# Mutating a nanobody against UPF0178 protein CBF35_06670

The target was the UPF0178 protein CBF35_06670 from Bacilli.

Target sequence: MQIFIDGDACPVKEIIYEEALKRGMLVTLVTSISHHSNKELPKNVTVVYVDEGSDSADFKLVSLVKRGDLLITQDYGLASLVLSKGVRILHHLGYEYTQNNIGQMLESRYHGAQMRKSGQRTKGPKKFKQANRDNFMQALIELLEES

Starting nanobody, numbered sequentially along its chain: QVQLVESGGGSVQAGGSLRLSCAASGNTDSINQMGWFRQAPGKEREGVAALFTFPRSTYYADSVKGRFTVSLDNAKNTVYLQMNSLKPEDTALYYCAAGTSLLAGGALRESRFNYWGQGTQVTVSA

The predicted pose of the binder on its target:
Amino acid sequence: MQIFIDGDACPVKEIIYEEALKRGMLVTLVTSISHHSNKELPKNVTVVYVDEGSDSADFKLVSLVKRGDLLITQDYGLASLVLSKGVRILHHLGYEYTQNNIGQMLESRYHGAQMRKSGQRTKGPKKFKQANRDNFMQALIELLEES
Amino acid sequence: QVQLVESGGGSVQAGGSLRLSCAASGNTDSINQMGWFRQAPGKEREGVAALFTFPRSTYYADSVKGRFTVSLDNAKNTVYLQMNSLKPEDTALYYCAAGTSLLAGGALRESRFNYWGQGTQVTVSA
């Protein structure tokens, strides 16, 4: 299992790096040059830069991922393209894409209903953001421990 | 604590139908999936069907696809298993299960489920 990150607007990259490093897993971050960071990355992380535009990252990720790999993305279009390849796919909110739920996830993005179970009821911005990170970490750890 | 109570088991002839129910009570806020497992005499327990509550999705063992349907009544915290076109091979003790896992992939694995009912017997005669 190798781990791939759709780097554009991924808020959980550091969680992925840390949990993958603990388990000796390789991480490939695919991102545009405009999102370049001088921040030092862990030894297990490789960065692949693509031209500006979401289609460039999507095409690159589709070409790189193989059966048994993990992809982290919020791009439902990209997720739908790679599902048939036997790739496991997590949203940064902690939800796993499957053939059975991809249509509902697209609908829920539009209508906001997908957020109800993850603490979407707004009691405060800080509590909502931490609950999202906790959900993602739990889902990620569960997935990585299965392999 | 979550408590699960199954009902609707019984005896039926091959080709018949049964509907199992499982009422969940207690601290159900953390439940992300509910499902059905079965154990035939002398065999290991196997996943039959599961429902992930958000995003709403359903998962079935290959042996029951097209014949069984899992559904959820949120208002009653009750999951159902509609079993159609029953076969003698479906004879088993059927367990309701509930879990806190967020992973929809591999949704029929026992490790995804933290709470278990006592089981209800389904017997299908030739």
């Amino acid at each position: 299992m190798q781990i791939f990150i759709d780097g554009d607007a991924c808020p959980v990259k550091e969680i992925i790096y840390e949990e993958a490093l603990k388990r000796g897993m390789l991480v490939t971050l695919v991102t545009s040059i405009s999102h370049h960071s001088n921040k030092e990355l862990p030894k297990n992380v490789t960065v692949v830069y693509v031209d500006e535009g979401s289609d460039s990252a999507d095409f690159k990720l589709v070409s790189l991922v193989k059966r048994g790999d993990l992809l982290i993305t919020q791009d439902y279009g990209l997720a739908s393209l790679v599902l048939s390849k036997g790739v496991r796919i997590l949203h940064h909110l902690g939800y796993e894409y499957t053939q059975n739920n991809i249509g509902q996830m697209l609908e829920s993005r539009y209508h906001g209903a997908q957020m109800r179970k993850s603490g979407q009821r707004t009691k405060g911005p800080k509590k909502f953001k931490q609950a999202n990170r906790d959900n993602f970490m739990q889902a990620l750890i569960e997935l990585l421990e299965e392999s | 604590q979550v408590q699960l109570v199954e009902s609707g088991g019984g005896s039926v002839q091959a080709g018949g139908s049964l509907r199992l129910s499982c009422a969940a009570s207690g601290n159900t806020d953390s439940i992300n999936q509910m499902g059905w497992f079965r154990q035939a005499p002398g065999k290991e327990r196997e996943g039959v069907a599961a429902l992930f509550t958000f995003p709403r999705s359903t998962y079935y063992a290959d042996s029951v696809k097209g014949r069984f349907t899992v559904s959820l009544d949120n208002a009653k915290n009750t999951v159902y298993l509609q079993m159609n076109s029953l076969k003698p091979e479906d004879t088993a003790l059927y367990y309701c299960a509930a879990g806190t896992s967020l992973l929809a992939g591999g949704a029929l694995r026992e490790s995804r489920f933290n709470y278990w009912g006592q089981g209800t017997q389904v017997t299908v005669s030739a």

All structures and binding outcomes described here were computed rather than measured.

## L102R/G105R/F113Y

With L102R/G105R/F113Y, all in CDR3, the nanobody was a better predicted binder than the starting design. Its L102 had rested against target helix residues N135 and A139. Arginine kept those contacts, added target Q138 and hydrogen-bonded to the backbone of target G94, while its own backbone bonded to target E142. Arginine's long stem can pack much as leucine does while its tip reaches polar partners.

Binder R105 retained the backbone hydrogen bond to target E96 and lay against target R88, despite their like charges. Neither F113 nor Y113 made lasting contact with the target. Elsewhere, binder Y59 gained a hydrogen bond to target N101, and binder R109 lost its salt bridge to target E146. The new bonds may have outweighed the costs, although no mutation could be credited alone. All three were carried forward.

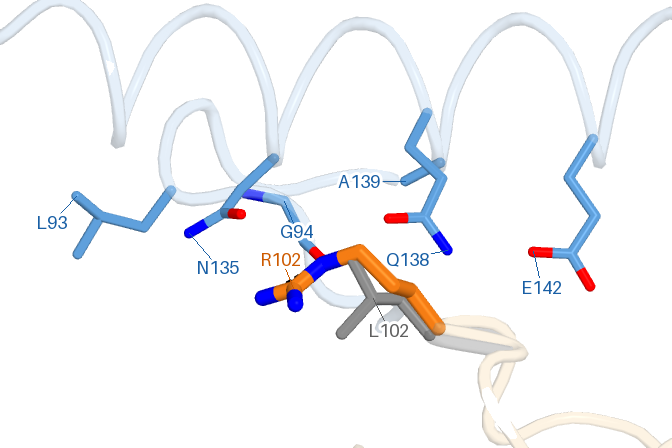
Close-up of L102R, with the old side chain in gray, the new one in orange, and target residues including G94, N135, Q138 and E142 in blue. These views use one predicted model apiece and draw its polar contacts as dashes; the text follows the consensus of the predictions, so the two can differ.

## F54Y/R102T/L103R

The F54Y/R102T/L103R variant ranked far worse than the best design so far. Binder F54 had touched target L93 and Y95, and binder L103 had lain against target E142 and L143. The variant could not be placed reliably, so its contacts were unknown. A charge beside target L143 may have been costly, as may a threonine too short to reach target G94.

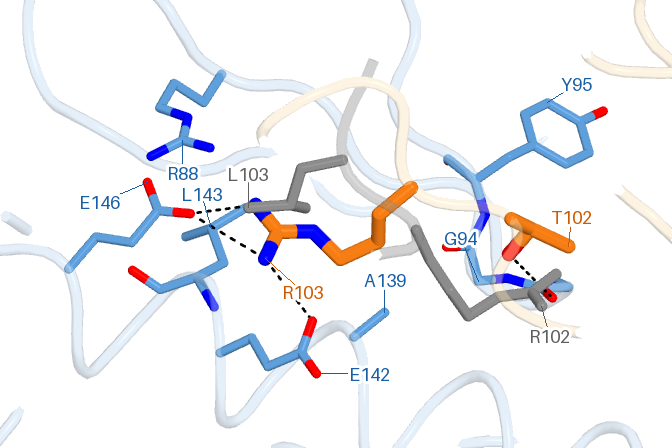
L103R and R102T, shown with target G94, A139, E142 and L143.

## Y59K/T100Y/R105I

Y59K/T100Y/R105I came out far behind in the prediction and was discarded. The binder's Y59 had met target loop residues N100 and N101, hydrogen-bonding to the latter, while its T100 and R105 had made backbone bonds to target Q138 and E96, respectively. No dependable complex emerged. Flexible lysine was perhaps a poor substitute for the flat ring, and branched isoleucine could have strained the CDR3 backbone.

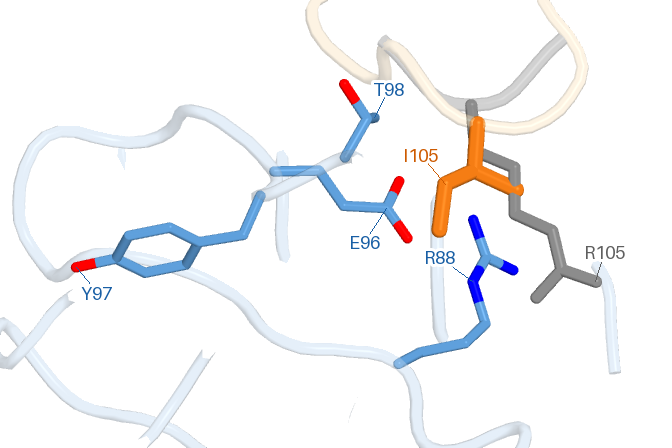
R105I beside target R88, E96, Y97 and T98.

## R56G/R102F/R105L

By the model, R56G/R102F/R105L was much less likely to bind than the best design so far. Binder R56 had lacked a steady partner, whereas binder R102 had donated a side-chain hydrogen bond that phenylalanine cannot make. Leucine at 105 removed the like charge near target R88, but any benefit was insufficient. With the variant's position unresolved, these effects could not be separated.

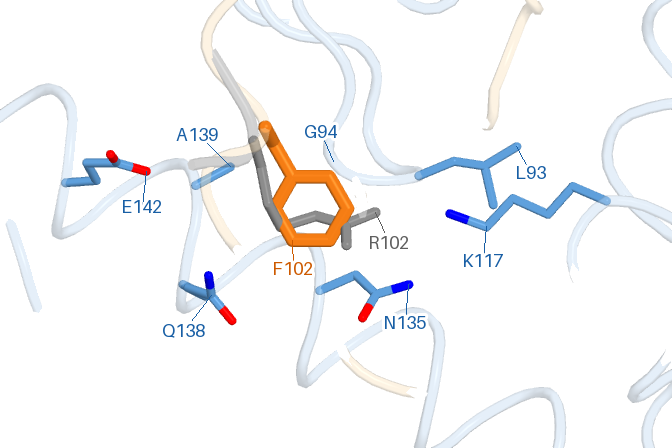
R102F among target residues including G94, N135, Q138 and A139.

## S57Y/Y59K/L103F

The combination S57Y/Y59K/L103F was greatly inferior by the score. Binder S57 had only grazed target N101 and Q104, while binder Y59 and L103 had sat against the target's loop and helix, respectively. The model found no convincing arrangement for the variant. The new rings may have crowded the interface just as lysine removed an established ring contact.

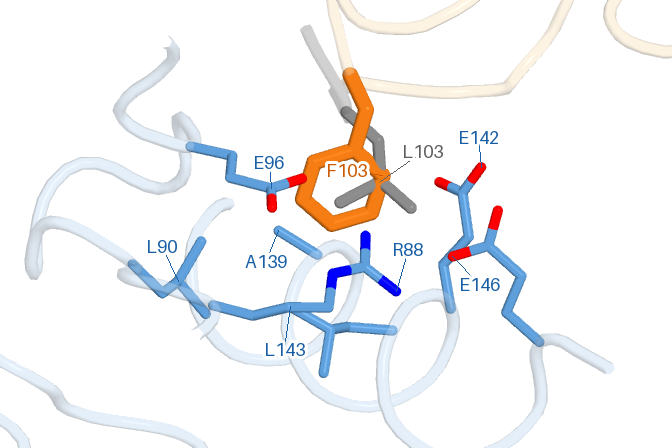
L103F with target residues including L90, A139, E142 and L143.

## Y59R/S101A/R102Y

Y59R/S101A/R102Y gave a much poorer predicted binder, leaving L102R/G105R/F113Y as the best design so far. The replaced side chains had hydrogen-bonded to target N101, E142 and G94, respectively. Alanine has no hydroxyl, and the other replacements put their polar groups at different distances. Disruption of those bonds was a plausible cause, though there was no trustworthy structure to confirm it.

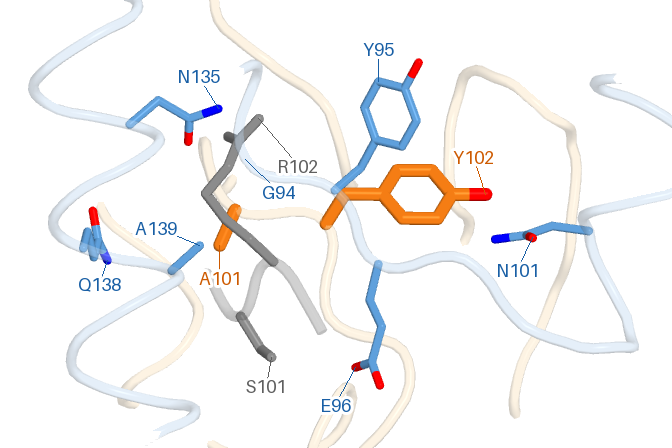
R102Y and S101A, drawn with target G94, N135, Q138 and A139.

## P55S/T100N/A104G

The P55S/T100N/A104G variant ranked far better than the best design so far. The nanobody shifted on the target. Its A104 had only brushed target E96, T98 and N101, whereas G104 formed a backbone hydrogen bond to target E96. Alanine had made such a bond in the starting design, so glycine's small size and flexibility may have let the altered loop recover it.

Binder S55 kept proline's contact with target Y95 but not M105, and binder position 100 gave up its backbone bond to target Q138. The unchanged binder F54 moved from target L93 and Y95 to the helical residues A131, N132 and N135. Binder R102 now hydrogen-bonded to target N135 instead of G94. Removing the rigid proline may have helped CDR2 settle differently, but the mutations were not tested separately. All three were kept in the new best design so far.

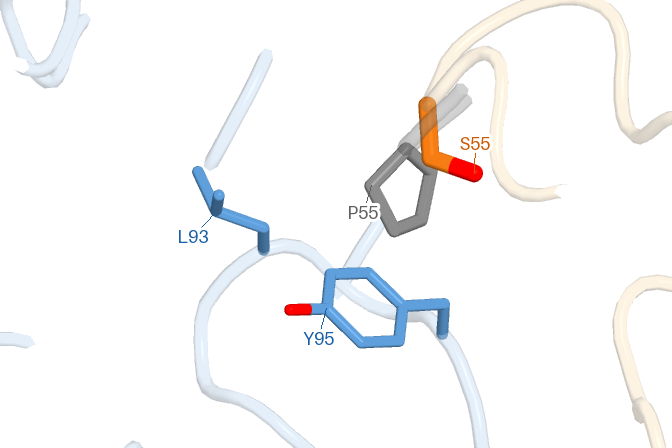
P55S near target L93 and Y95, with the old binder laid onto the new pose.

## F54Y/R105Y/R112S

Against this new best design so far, F54Y/R105Y/R112S was far inferior by the score. Binder R112 had formed salt bridges with target E142 and E146, which short, neutral serine cannot replace. The tyrosines added a hydroxyl to the ring that had faced target A131 and replaced the arginine beside target R88. The variant's placement was uncertain, but lost charge pairing was a reasonable suspect.

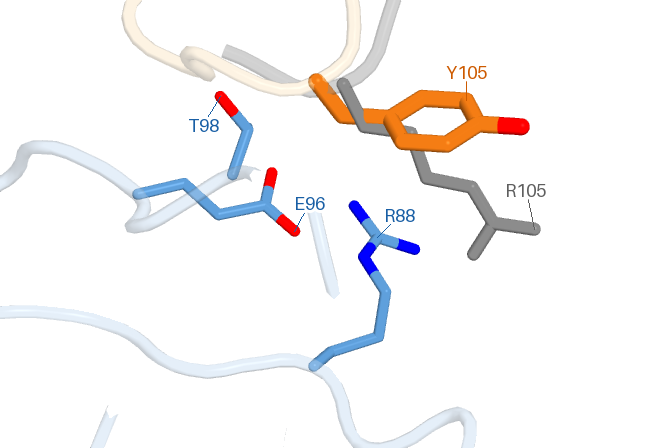
R105Y next to target R88, E96 and T98.

## F54T/S57V/R112K

The prediction put F54T/S57V/R112K far behind the best design so far. Binder F54 had covered target A131, N132 and N135, and binder S57 had touched target Y95. No reliable new contacts could be assigned. Threonine probably offered too little surface to replace the ring, and lysine, although still positive, lacks the broad guanidinium group with which binder R112 had engaged the target's glutamates.

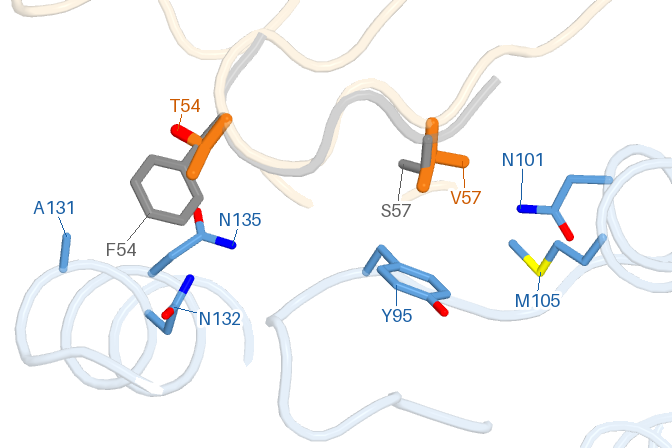
S57V and F54T with target Y95, A131, N132 and N135.

## R102L/G104R/L108G

R102L/G104R/L108G made the nanobody much less likely to bind, by the model. Its R102 had hydrogen-bonded to target N135, its G104 had bonded to target E96, and its L108 had leaned on target N100. The variant had no well-defined binding position. Arginine may not have fitted where glycine approached the target closely, and the other mutations removed a polar tip and a packing side chain.

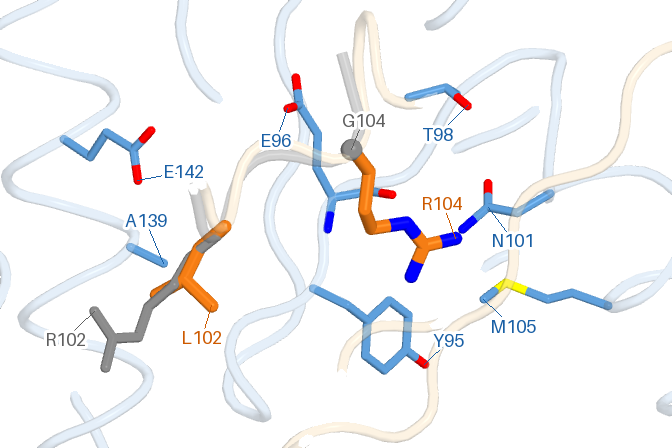
R102L and G104R laid onto the earlier design's pose, with target E96, T98, A139 and E142.

## T58Y/Y59S/S101N

A far poorer predicted binder resulted from T58Y/Y59S/S101N. Binder T58 had hydrogen-bonded to target Q104, and binder S101 to target E142. Binder Y59 had lain across target T98, N100 and N101, bonding to that N101 and to the backbone of target E96. Serine keeps a hydroxyl but lacks tyrosine's ring and reach. Although the complex could not be modelled with confidence, the result suggested that polarity alone did not preserve this network.

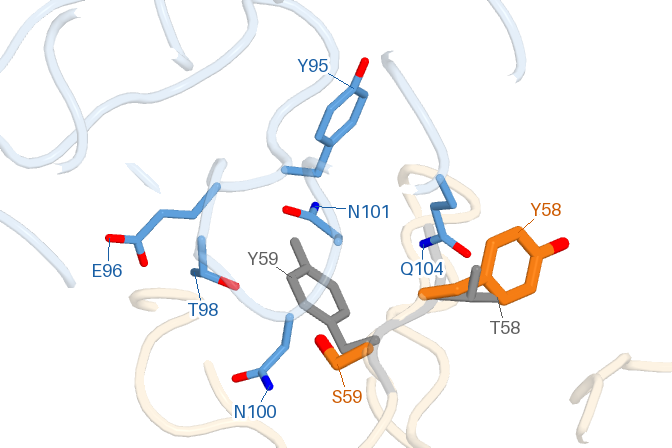
Y59S and T58Y on the earlier design's pose, near target E96, N100, N101 and Q104.

## S57R/S101K/R102H

The S57R/S101K/R102H variant ranked much worse and was not kept. The binder's small S57 and S101 had sat against target Y95 and E142, respectively. Lysine might in principle pair with that glutamate, but no credible complex showed it doing so. Long side chains may have overfilled the serine sites, while histidine may have fallen short of arginine's bond to target N135.

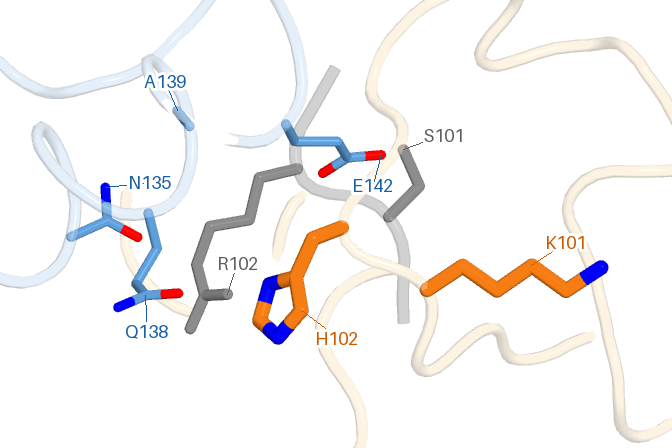
R102H and S101K laid onto the earlier design's pose, beside target N135, Q138, A139 and E142.

## Y59D/S101R/R105E

By the score, Y59D/S101R/R105E was greatly inferior to the best design so far. Binder R105 had been near target R88, so glutamate offered a complementary charge. However, the same position had bonded to target E96, which could repel it. The variant also gave up the binder's Y59 ring and S101 hydroxyl, and without a reliable placement the charge reversal could not be judged by itself.

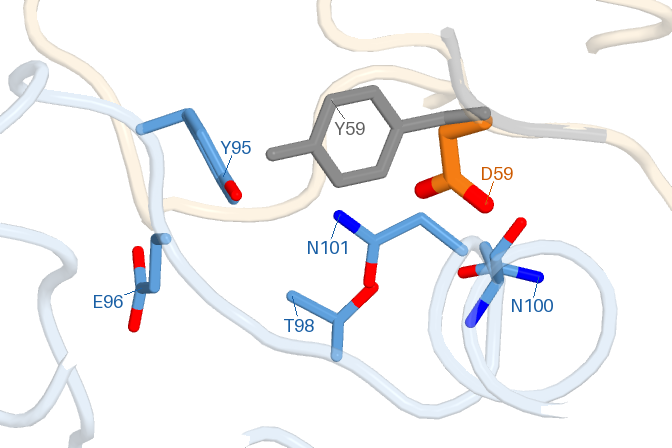
Y59D on the earlier design's pose, with target E96, T98, N100 and N101.

## S101H/R105L/R112P

S101H/R105L/R112P finished far behind in the prediction. Binder S101 and R112 had both engaged target E142, and the arginine had also paired with target E146. Proline cannot form salt bridges and restricts the backbone, while histidine is much bulkier than serine. The model left the new interface unresolved, but disturbing this acidic patch may have outweighed any relief of repulsion near target R88.

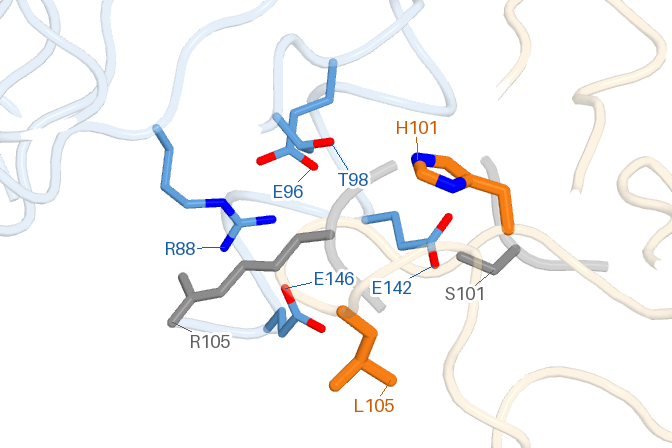
S101H and R105L laid onto the earlier design's pose, with target R88, E96, E142 and E146.

## R102L/S111E/N114D

With R102L/S111E/N114D, the nanobody was a much poorer predicted binder. Its S111 and N114 had made no lasting target contacts, and the variant yielded no dependable structure, so contacts explained little at those positions. The added negative charges may have competed for binder R112 or repelled the target's glutamates. Leucine at 102, though accommodated in the starting design, could not supply arginine's hydrogen bond to target N135.

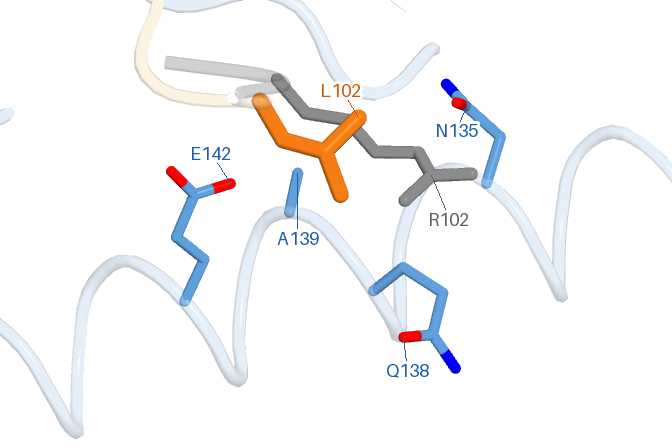
R102L on the earlier design's pose, near target N135, Q138, A139 and E142.

## F54W/S57T/L103V

The model rated F54W/S57T/L103V far less likely to bind. Binder L103 had nestled against target A139, E142 and L143, while binder F54 had met the patch around target N132 and binder S57 had met target Y95. Each mutation preserved chemical class, yet no clear binding arrangement remained. Shape probably mattered, since tryptophan is larger, threonine adds a branch and valine is shorter.

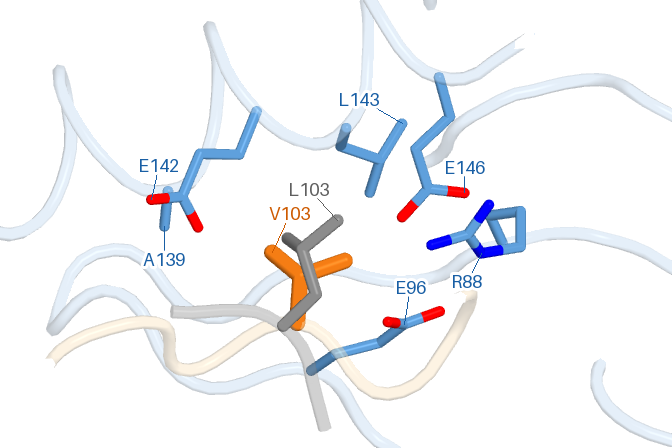
L103V with target residues including A139, E142, L143 and E146.

## F54M/S57M/R105G

F54M/S57M/R105G ranked far worse than the best design so far. Flexible methionines replaced the binder's ring at target A131, N132 and N135 and its small serine at target Y95. Glycine at 105 had bonded to target E96 in the starting design, but had no side chain to rest against target R88. Poorer packing was one possible explanation, although the variant's own contacts could not be established.

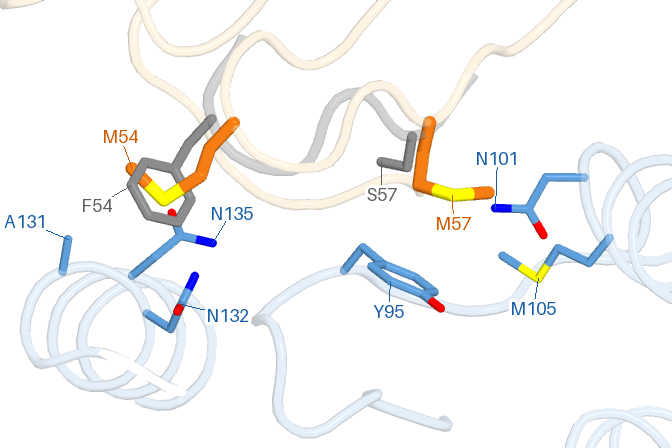
F54M and S57M, shown with target Y95, A131, N132 and N135.

## S55P/R102F/G104R

The S55P/R102F/G104R variant came out far behind in the prediction and was set aside. Binder S55 had touched target Y95, while binder R102 and G104 had hydrogen-bonded to target N135 and E96. The variant could not be positioned with confidence. Restoring proline and replacing glycine may have opposed the shifted fit, and phenylalanine lacked arginine's hydrogen-bonding tip.

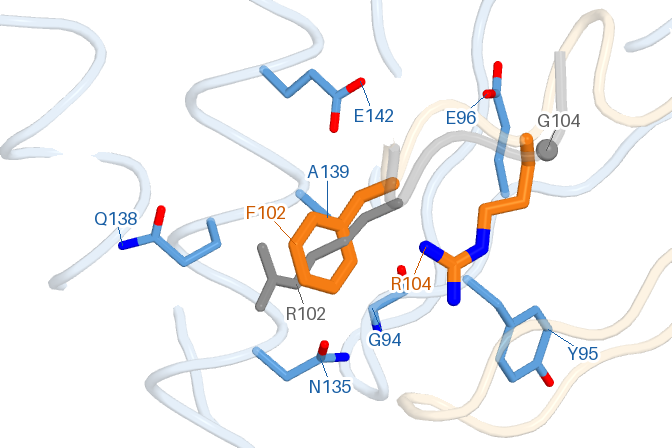
R102F and G104R laid onto the earlier design's pose, with target E96, N135, Q138 and E142.

## The final design and what the target favored

The best design overall was P55S/T100N/L102R/A104G/G105R/F113Y, a far better predicted binder than the start, with a confidently modelled interface.

Final sequence: QVQLVESGGGSVQAGGSLRLSCAASGNTDSINQMGWFRQAPGKEREGVAALFTFSRSTYYADSVKGRFTVSLDNAKNTVYLQMNSLKPEDTALYYCAAGNSRLGRGALRESRYNYWGQGTQVTVSA

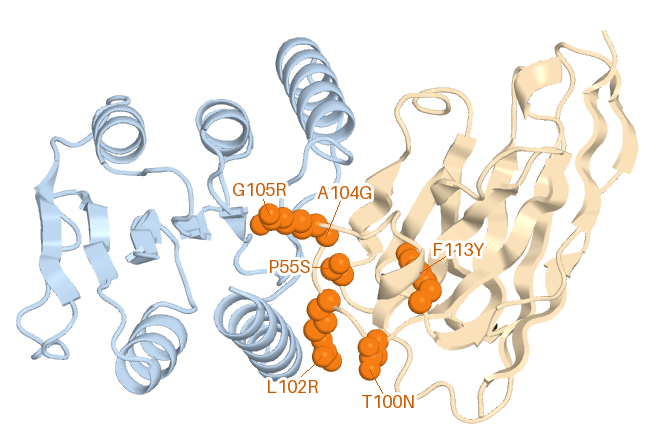
The whole final complex, with the target in pale blue, the binder in pale orange and side chains that differ from the start as orange spheres.

Along the target's helical surface, the predictions favored a mixture of close packing and polar bonds. The binder supplied phenylalanine at 54 for target A131, N132 and N135, arginine at 102 for target N135, Q138 and A139, and leucine at 103 for target A139, E142 and L143. A small hydroxyl side chain at binder position 101 bonded to target E142, and arginine at 112 paired with target E142 and E146.

Along the target's loop, the predictions favored tyrosine at binder position 59, serines at 55 and 57 beside target Y95, and glycine at 104, whose backbone joined that of binder R105 in bonding to target E96. Binder T58 bonded to nearby target Q104, while binder L108 and framework residues Y60 and K65 gathered around target N100.

The predictions disfavored combinations that enlarged the small residues, replaced the binder's F54 or Y59 rings, or removed its interface arginines, even R105 beside a like charge. Because every variant carried several mutations, these preferences described a set of residues that worked together in the model, and none was shown to be individually essential.